Biochemist: The target is a glycolipid transfer protein domain-containing protein from Rhizoctonia solani, with this sequence: MSNFIQSLKKSFVDVPVTEDGVDTASFLEASEGLVELFQHFNATAFAPVKNDLTTNIGKVRTRLTSHPTESVTLEKLIEKEKKEKKQPATEGLMWLLRGLSFTGKALQHCQADKTAEIADGFNSSYTQTLQPHHGILVKGVFSLAMKACPYRKDFYEKIGSPPDDQLNAWLGALDAIVARMDVFYKAGGYGEVYKPKK

The binder is a nanobody, numbered sequentially rather than by an antibody scheme, and it starts as: QVQLVESGGGLVQPGGSLRLSCAASGFTFEEHVDSWVRQAPGEGFEWVSSIGNDDLTADGDSAKGRFTTSRDDAKNTLYLQMSNLQPEDTGVYYCATTSADALNSDIFSWGQGTQVTVSS

In silico complex, binder last:
Amino acid sequence: MSNFIQSLKKSFVDVPVTEDGVDTASFLEASEGLVELFQHFNATAFAPVKNDLTTNIGKVRTRLTSHPTESVTLEKLIEKEKKEKKQPATEGLMWLLRGLSFTGKALQHCQADKTAEIADGFNSSYTQTLQPHHGILVKGVFSLAMKACPYRKDFYEKIGSPPDDQLNAWLGALDAIVARMDVFYKAGGYGEVYKPKK
Amino acid sequence: QVQLVESGGGLVQPGGSLRLSCAASGFTFEEHVDSWVRQAPGEGFEWVSSIGNDDLTADGDSAKGRFTTSRDDAKNTLYLQMSNLQPEDTGVYYCATTSADALNSDIFSWGQGTQVTVSS
């Protein structure tokens, strides 16, 4: 039986990254693959996380579809959109990267500490990625999601217990793309993916 | 026409109990995360507790072990049962609701609040 990593239509490992940037279409497809992970979580409690990801994928895909030659890479998409009155795809991509990093870092935590439960991973990643950007009532939304996390054993079984090297490679590829984009956002004054704590 | 109306506040002695209610009209609590938030005199807002569609609850540190949040979907009413109240629990208690469909959701609606005063 195939595992989650083997069933991916597009892995982050296979997203082309060149001197021109991160391939937009491949990145969006890989991002949609990560969203499918949430089918193994409580649908009601994790709807905010899943919907945030899908909404922001949509913002970037709308730009890719309407301006395909200008949007071949994420970096070119951002640069060309900057010249317009509003930057919905640049903002959406920033939030998408934050949400992907939130999920990716949670699983990295669980890979690094075999005793960690899924909720421990998400608590750790929340403080690093999303918490600096959230207000008080979103704290309640996040806290409910943490109470609804599956047990580690059940989650890993549901994703087909992928070998550590496969899962770590996928997570590492995502993390590298997010880190590259944070540097690009900051350098160009487009925003930031990682915020320092106040 | 979304409205949230809190009630059940009042004056109580330390160690006492109160049950707060929040009646909703113009929408149903389904599809929302519903929260209790409080504000002590001269302080900022403090998250007290939240409840989701499956009646799963999460509590803030100050509420753990003393407060219970529940919801009656038939009456479209949110409740906060408070026990062992202390002077530090004095403040205005608000119910609030937000959409459960995005992490950076705006507050969908707030009530006007109900005063809780804990004094010997």

Where does it sit?

Structural biologist: On a mostly helical site. Its framework, CDR1 and CDR2 meet the target stretch from I136 to A148, CDR2 also touches target T44, and CDR3 reaches target P48, D52, H134 and L137. Every structure and outcome here comes from a computed prediction, with nothing measured in a lab. Each trial mutates the best binder so far, the parent sequence.

Biochemist: Take S35->I, A58->W and L103->D together. Is that a predicted upgrade or downgrade for binding?

Structural biologist: A predicted downgrade, with no reliable pose. In the parent sequence, S35 grazes target L137, A58 sits against target S143, L144 and K147, and L103 rests on target P48, V49, D52, L130 and H134. Tryptophan may crowd its spot and aspartate may repel target D52, but their effects can't be separated.

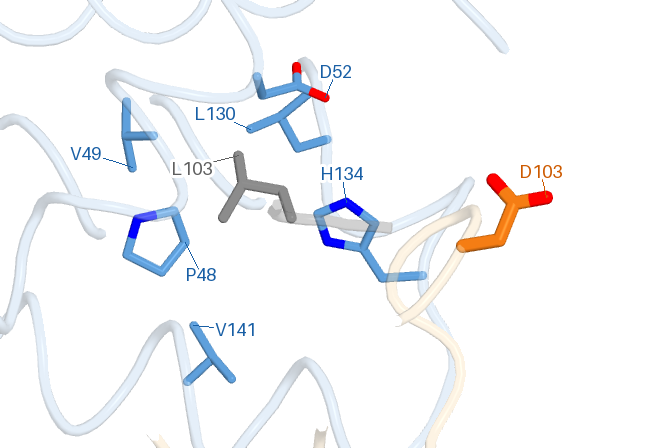
L103->D laid onto the parent's pose near target P48, V49, D52 and H134, with the old side chain gray, the new one orange and target residues blue. Dashes in these pictures mark polar contacts in a single prediction; the text goes by what most predictions agree on, which may be fewer bonds.

Biochemist: Is L103->P expected to bind worse than the parent sequence?

Structural biologist: No, it comes out about equivalent. Proline keeps this CDR3 position nonpolar, which may suit leucine's old patch. The pose is uncertain, though, so I can't say which contacts survive. We keep leucine.

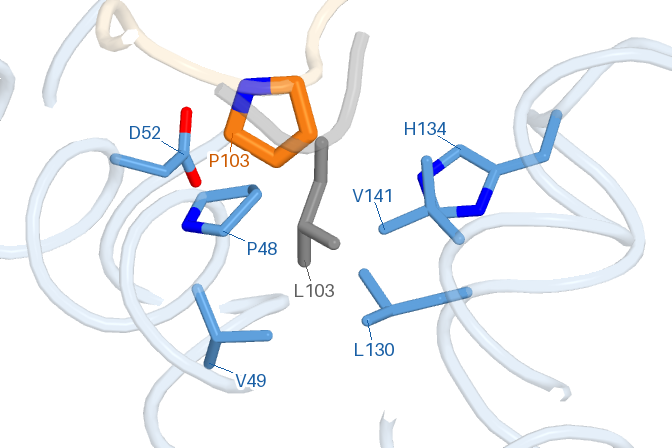
L103->P with target P48, V49, D52, L130 and H134.

Biochemist: Do I51->V, A58->R and N104->G improve predicted recognition?

Structural biologist: No, predicted recognition worsens, and the binder has no dependable placement. I51 only brushed target L144, and N104 brushed target D52 and W95. Arginine at 58 would add bulk and positive charge near target K147, a plausible but unisolated cause.

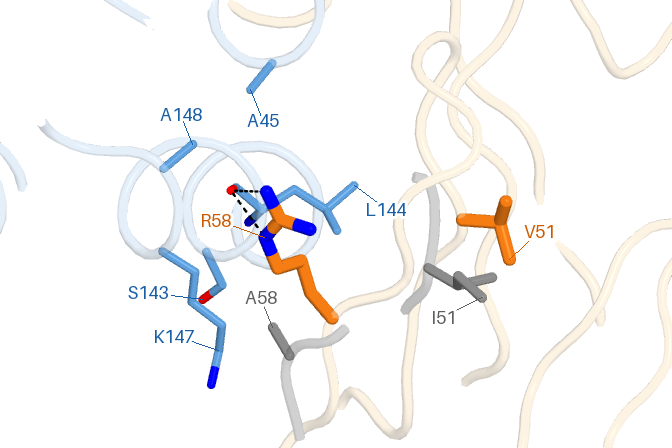
A58->R and I51->V with target S143, L144, K147 and A148.

Biochemist: Will the target be bound less tightly after V33->S, S50->E and A100->Y?

Structural biologist: Yes, less tightly by prediction, with no trustworthy pose. V33 in CDR1 covered target V141 and L144, S50 in CDR2 lay against target G140 and L144, and A100 skimmed target A47, P48 and N51. Losing valine's nonpolar surface or pushing a charge against that helix could each be costly.

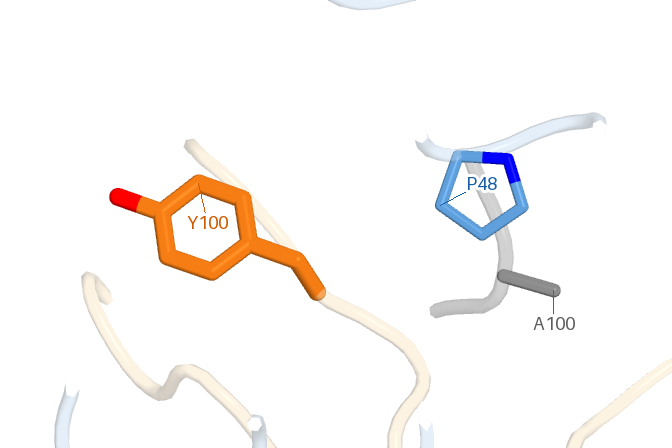
A100->Y laid onto the parent's pose beside target P48.

Biochemist: S35->W, L56->M and L103->I: upgrade or downgrade?

Structural biologist: A computed downgrade. L56 in CDR2 lay across target L144, K147 and A148, and the new contacts are unresolved. Tryptophan, replacing a small serine near target L137, is the most drastic change, but the trio doesn't tell us about any one mutation.

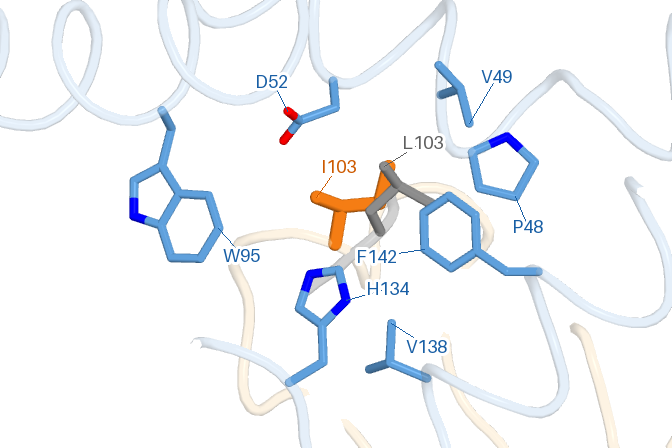
L103->I with target P48, V49, D52, H134, V138 and F142.

Biochemist: Is S50->N alone worse at binding than the parent sequence?

Structural biologist: Yes, it is predicted to be worse, and its pose is unclear. Serine fits against target G140 and L144. Glycine lets a partner approach its helix closely, so I infer there is little room for a larger polar group.

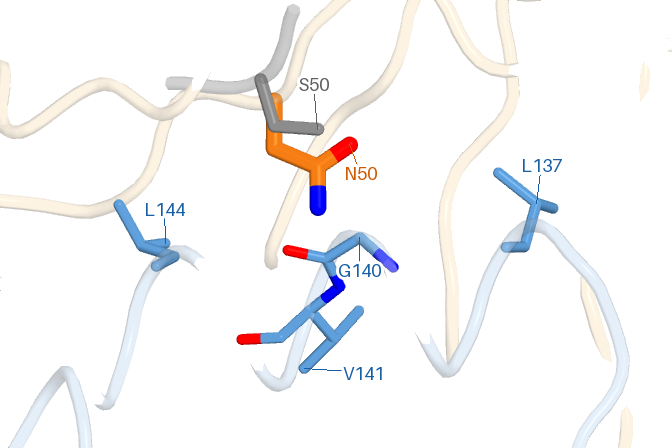
S50->N with target L137, G140, V141 and L144.

Biochemist: Do S50->G, T57->S and A100->P confer better recognition?

Structural biologist: No, modelled recognition worsens, without a convincing pose. Glycine removes the side chain that met target G140 and L144, and proline constrains CDR3 near target P48. T57 made a backbone hydrogen bond to target K147, whose fate here is unknown.

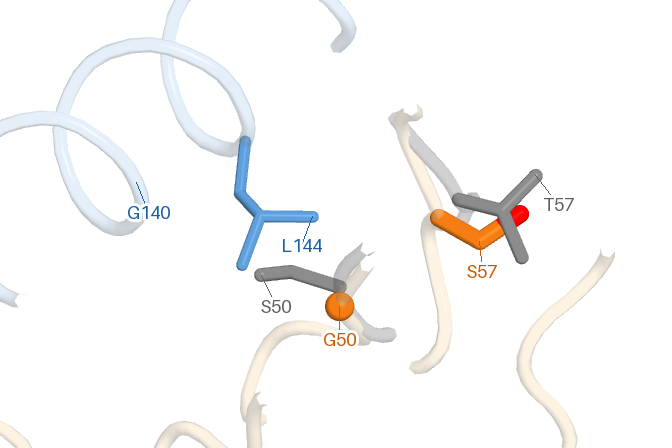
S50->G and T57->S with target G140 and L144.

Biochemist: Will T57->S by itself loosen binding?

Structural biologist: No, predicted binding is about equally tight. Serine keeps the bond to target K147, as a backbone interaction needn't depend on threonine's methyl group. That points toward position 50 or 100 in the previous trial. T57 stays.

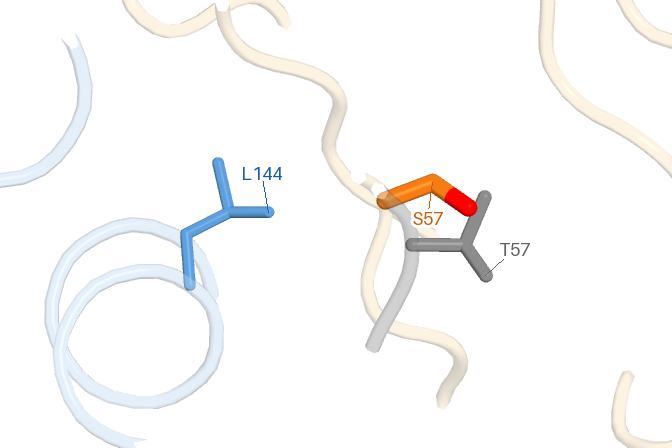
T57->S beside target L144.

Biochemist: Is D54->S an upgrade or a downgrade?

Structural biologist: Neither; the prediction is a sideways move. This CDR2 aspartate only grazes target N42 and T44, and serine makes no lasting contact, so there seems little to lose. The parent sequence stands.

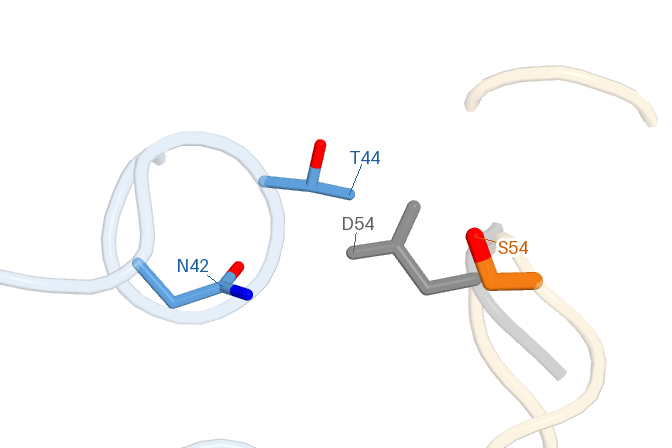
D54->S with target N42 and T44.

Biochemist: Does the variant with D54->L, A58->F and D101->T bind worse than the parent sequence?

Structural biologist: Yes, it is computed to be worse, with no settled pose. D54 was peripheral, and D101 in CDR3 lightly touched target P48, N51 and D52. Every bulky replacement for A58 has now fared worse, suggesting tight space beside target S143 and L144, although each came with other mutations.

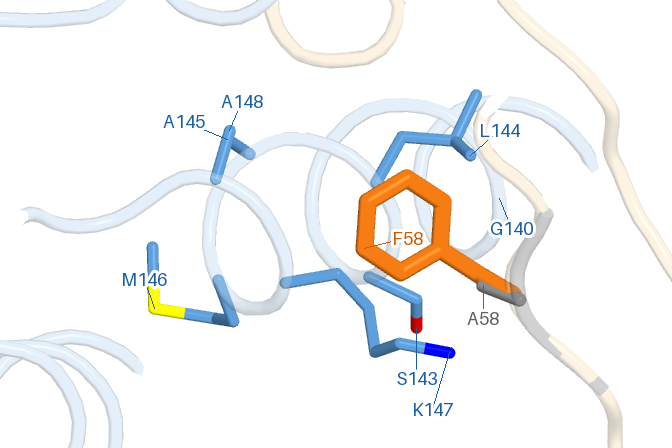
A58->F laid onto the parent's pose near target S143, L144 and K147.

Biochemist: Do N53->Q, L103->I and F108->G improve recognition?

Structural biologist: Yes, predicted recognition improves, and this becomes the parent sequence. Q53 rests on target T44, as asparagine did. I103 keeps leucine's packing against target V49 and D52 and adds a backbone hydrogen bond to target H134. G108 skims target L137, where phenylalanine had no stable contact.

Elsewhere, binder D54 gains a hydrogen bond to target T44 and binder W110 meets target I136, while binder L56 leaves target A148. The interface may be settling differently, but no single mutation earns the credit. L103->I was also in an earlier trio that fared worse.

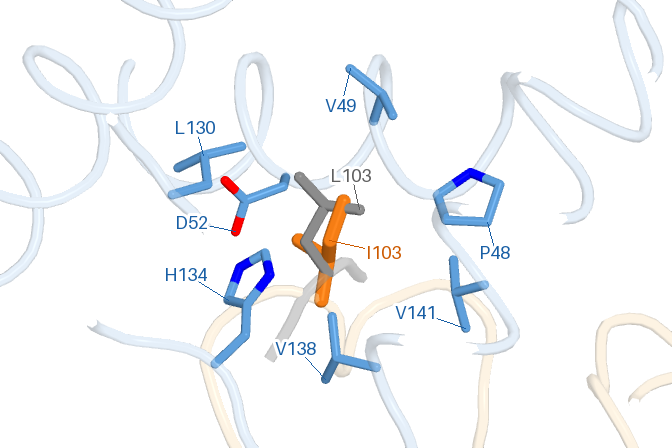
L103->I with target P48, V49, D52, H134 and V138.

Biochemist: Will the target be held less tightly after N104->E?

Structural biologist: No, more tightly in the prediction, so E104 is carried forward. In this parent, N104 hydrogen-bonds to target D52 and lies against target W95. Glutamate keeps the W95 contact, packs against D52 and hydrogen-bonds to target N56. Binder I103 also trades target V49 for F142. The extra reach may outweigh having two negative charges close together.

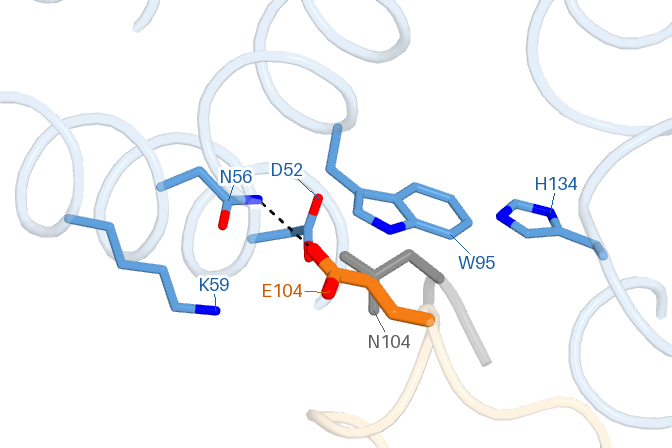
N104->E with target D52, N56, K59 and W95.

Biochemist: And E104->D, upgrade or downgrade?

Structural biologist: A predicted downgrade. Aspartate still touches target W95 but loses both the bond to target N56 and the packing on target D52. Binder T98 also leaves target L137, though binder V37 picks up target I136. With the same charge and one less methylene, the likely problem is reach.

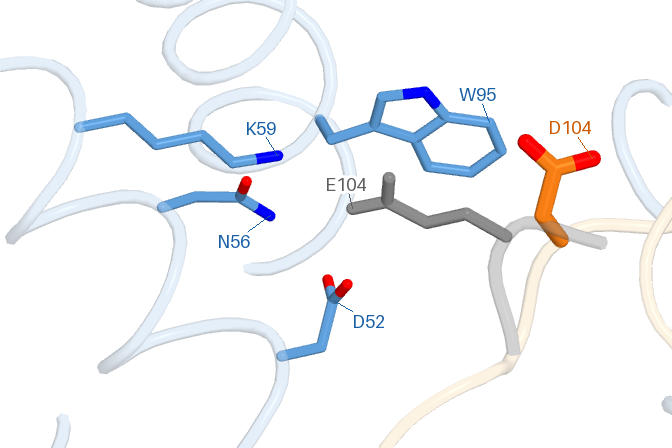
E104->D with target D52, N56, K59 and W95.

Biochemist: Is the combination of I51->V, L56->F and E104->Y worse than the parent sequence?

Structural biologist: Yes, far worse by prediction. V51 brushes target L144 as before, but F56 keeps only target A148, giving up L144 and K147. Y104 stays on target W95 and hydrogen-bonds to target D52 instead of N56. Binder T57 loses its bond to target K147, binder W47 leaves target K139, and binder I103 leaves target V138. New packing of binder D106 on target I136 apparently can't offset such widespread losses.

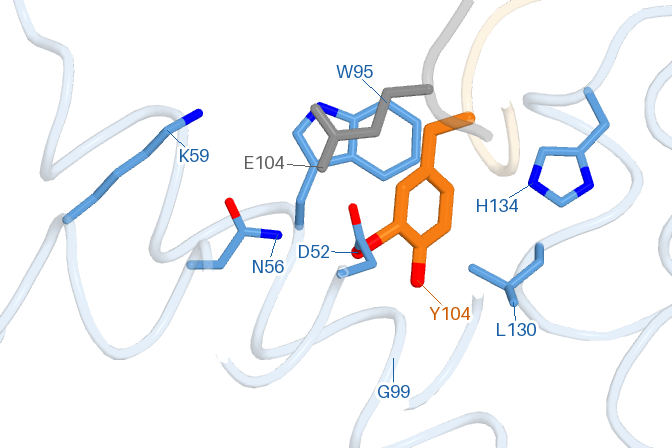
E104->Y with target D52, N56, W95 and H134.

Biochemist: Does E104->Y alone improve recognition?

Structural biologist: No, computed recognition worsens, though less than with the trio, so its companions probably added damage. Here tyrosine keeps the target N56 bond and W95 contact but lacks the packing on target D52. That hydrogen bond is evidently not enough; glutamate's slim, flexible chain may simply fit better.

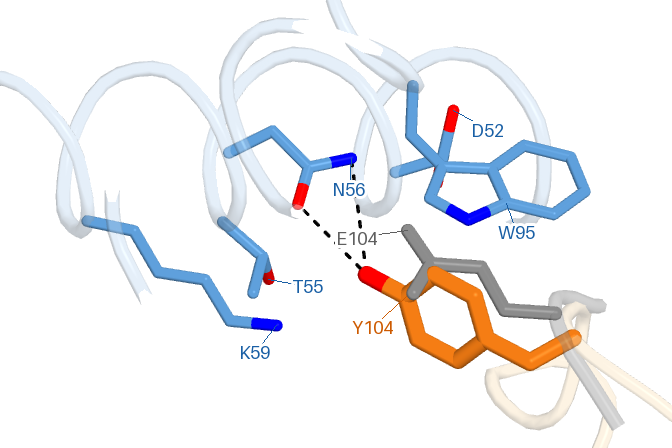
E104->Y with target D52, T55, N56, K59 and W95.

Biochemist: Will I103->E weaken the hold on the target?

Structural biologist: Yes, binding is expected to be less tight. Isoleucine nestles among target P48, D52, V138 and F142 and has the backbone bond to target H134. Glutamate loses all that and puts its charge near D52. Binder D101 also loses a hydrogen bond to target N51, and binder E104 moves off D52, though binder V37 gains target I136. This largely nonpolar patch seems unsuited to the acid that works next door.

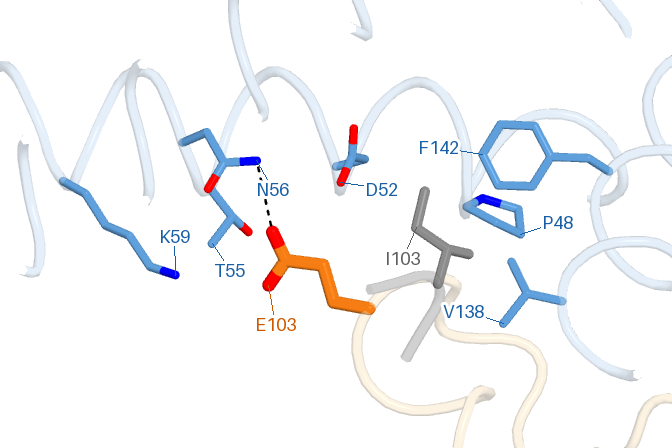
I103->E with target P48, D52, V138 and F142.

Biochemist: S50->K, G52->S and E104->Y: upgrade or downgrade?

Structural biologist: A large predicted downgrade, with no credible pose. Tyrosine at 104 already costs something alone. Lysine may struggle to fit where S50 meets target G140 and L144, and binder G52 only skimmed that leucine. I can't apportion the extra loss between them.

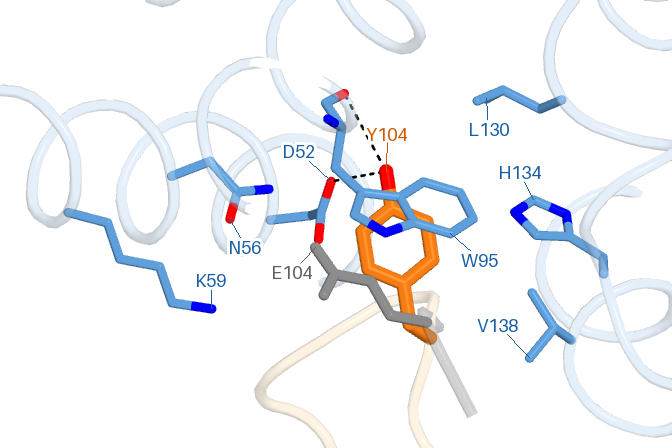
E104->Y with target D52, N56, W95 and H134.

Biochemist: Is G52->N worse at binding than the parent sequence?

Structural biologist: No, it is predicted to be better, and we keep it. Binder N52 still skims target L144 and now grazes target T44 and A45. It might fill a small gap or steady CDR2, but such light contacts don't really explain the gain.

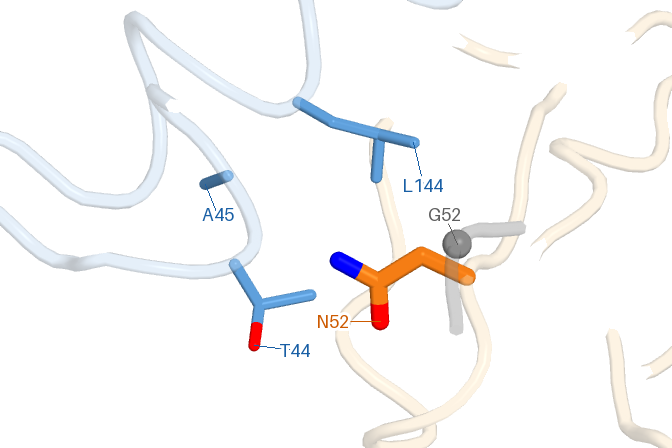
G52->N with target T44, A45 and L144.

Biochemist: Which design is best overall?

Structural biologist: That one, carrying G52->N, N53->Q, L103->I, N104->E and F108->G. It is predicted to bind far better than the start, with a confidently modelled interface. Its sequence is: QVQLVESGGGLVQPGGSLRLSCAASGFTFEEHVDSWVRQAPGEGFEWVSSINQDDLTADGDSAKGRFTTSRDDAKNTLYLQMSNLQPEDTGVYYCATTSADAIESDIGSWGQGTQVTVSS

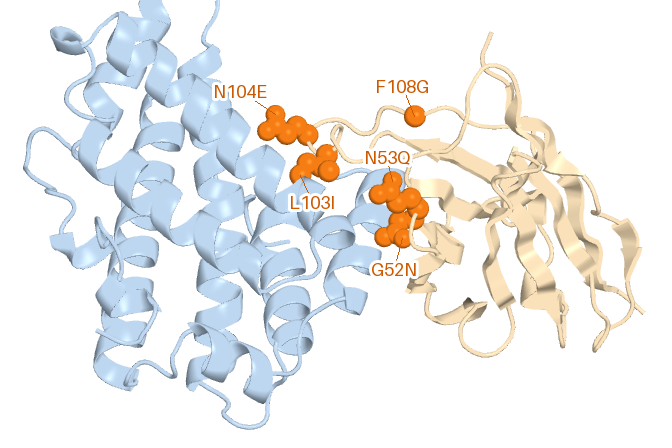
The final complex, with the target pale blue, the binder pale orange and side chains that differ from the start as orange spheres.

Biochemist: So what does this target want from a binder?

Structural biologist: The predictions favor nonpolar cover for its I136 to L144 stretch, supplied by binder V33, V37, W47, L56, A96 and W110, with T98 alongside. Small residues, serine at binder position 50 and alanine at 58, appear to suit the close approach to that helix.

Polar contacts complete the fit. Binder D54 hydrogen-bonds to target T44, binder D106 to the backbone of target I136 through V138, and the backbone at binder 57, either threonine or serine, to target K147. Asparagine is preferred to glycine at binder 52.

In CDR3, the predictions favor a nonpolar residue such as isoleucine at 103, against target P48, V138 and F142, and glutamate at 104, spanning target D52, N56 and W95. They argue against an acid at 103, aspartate or tyrosine at 104, and asparagine at 50. Bulk at 35 or 58, charge at 50 and phenylalanine at 56 also look risky, though those appear only alongside other mutations.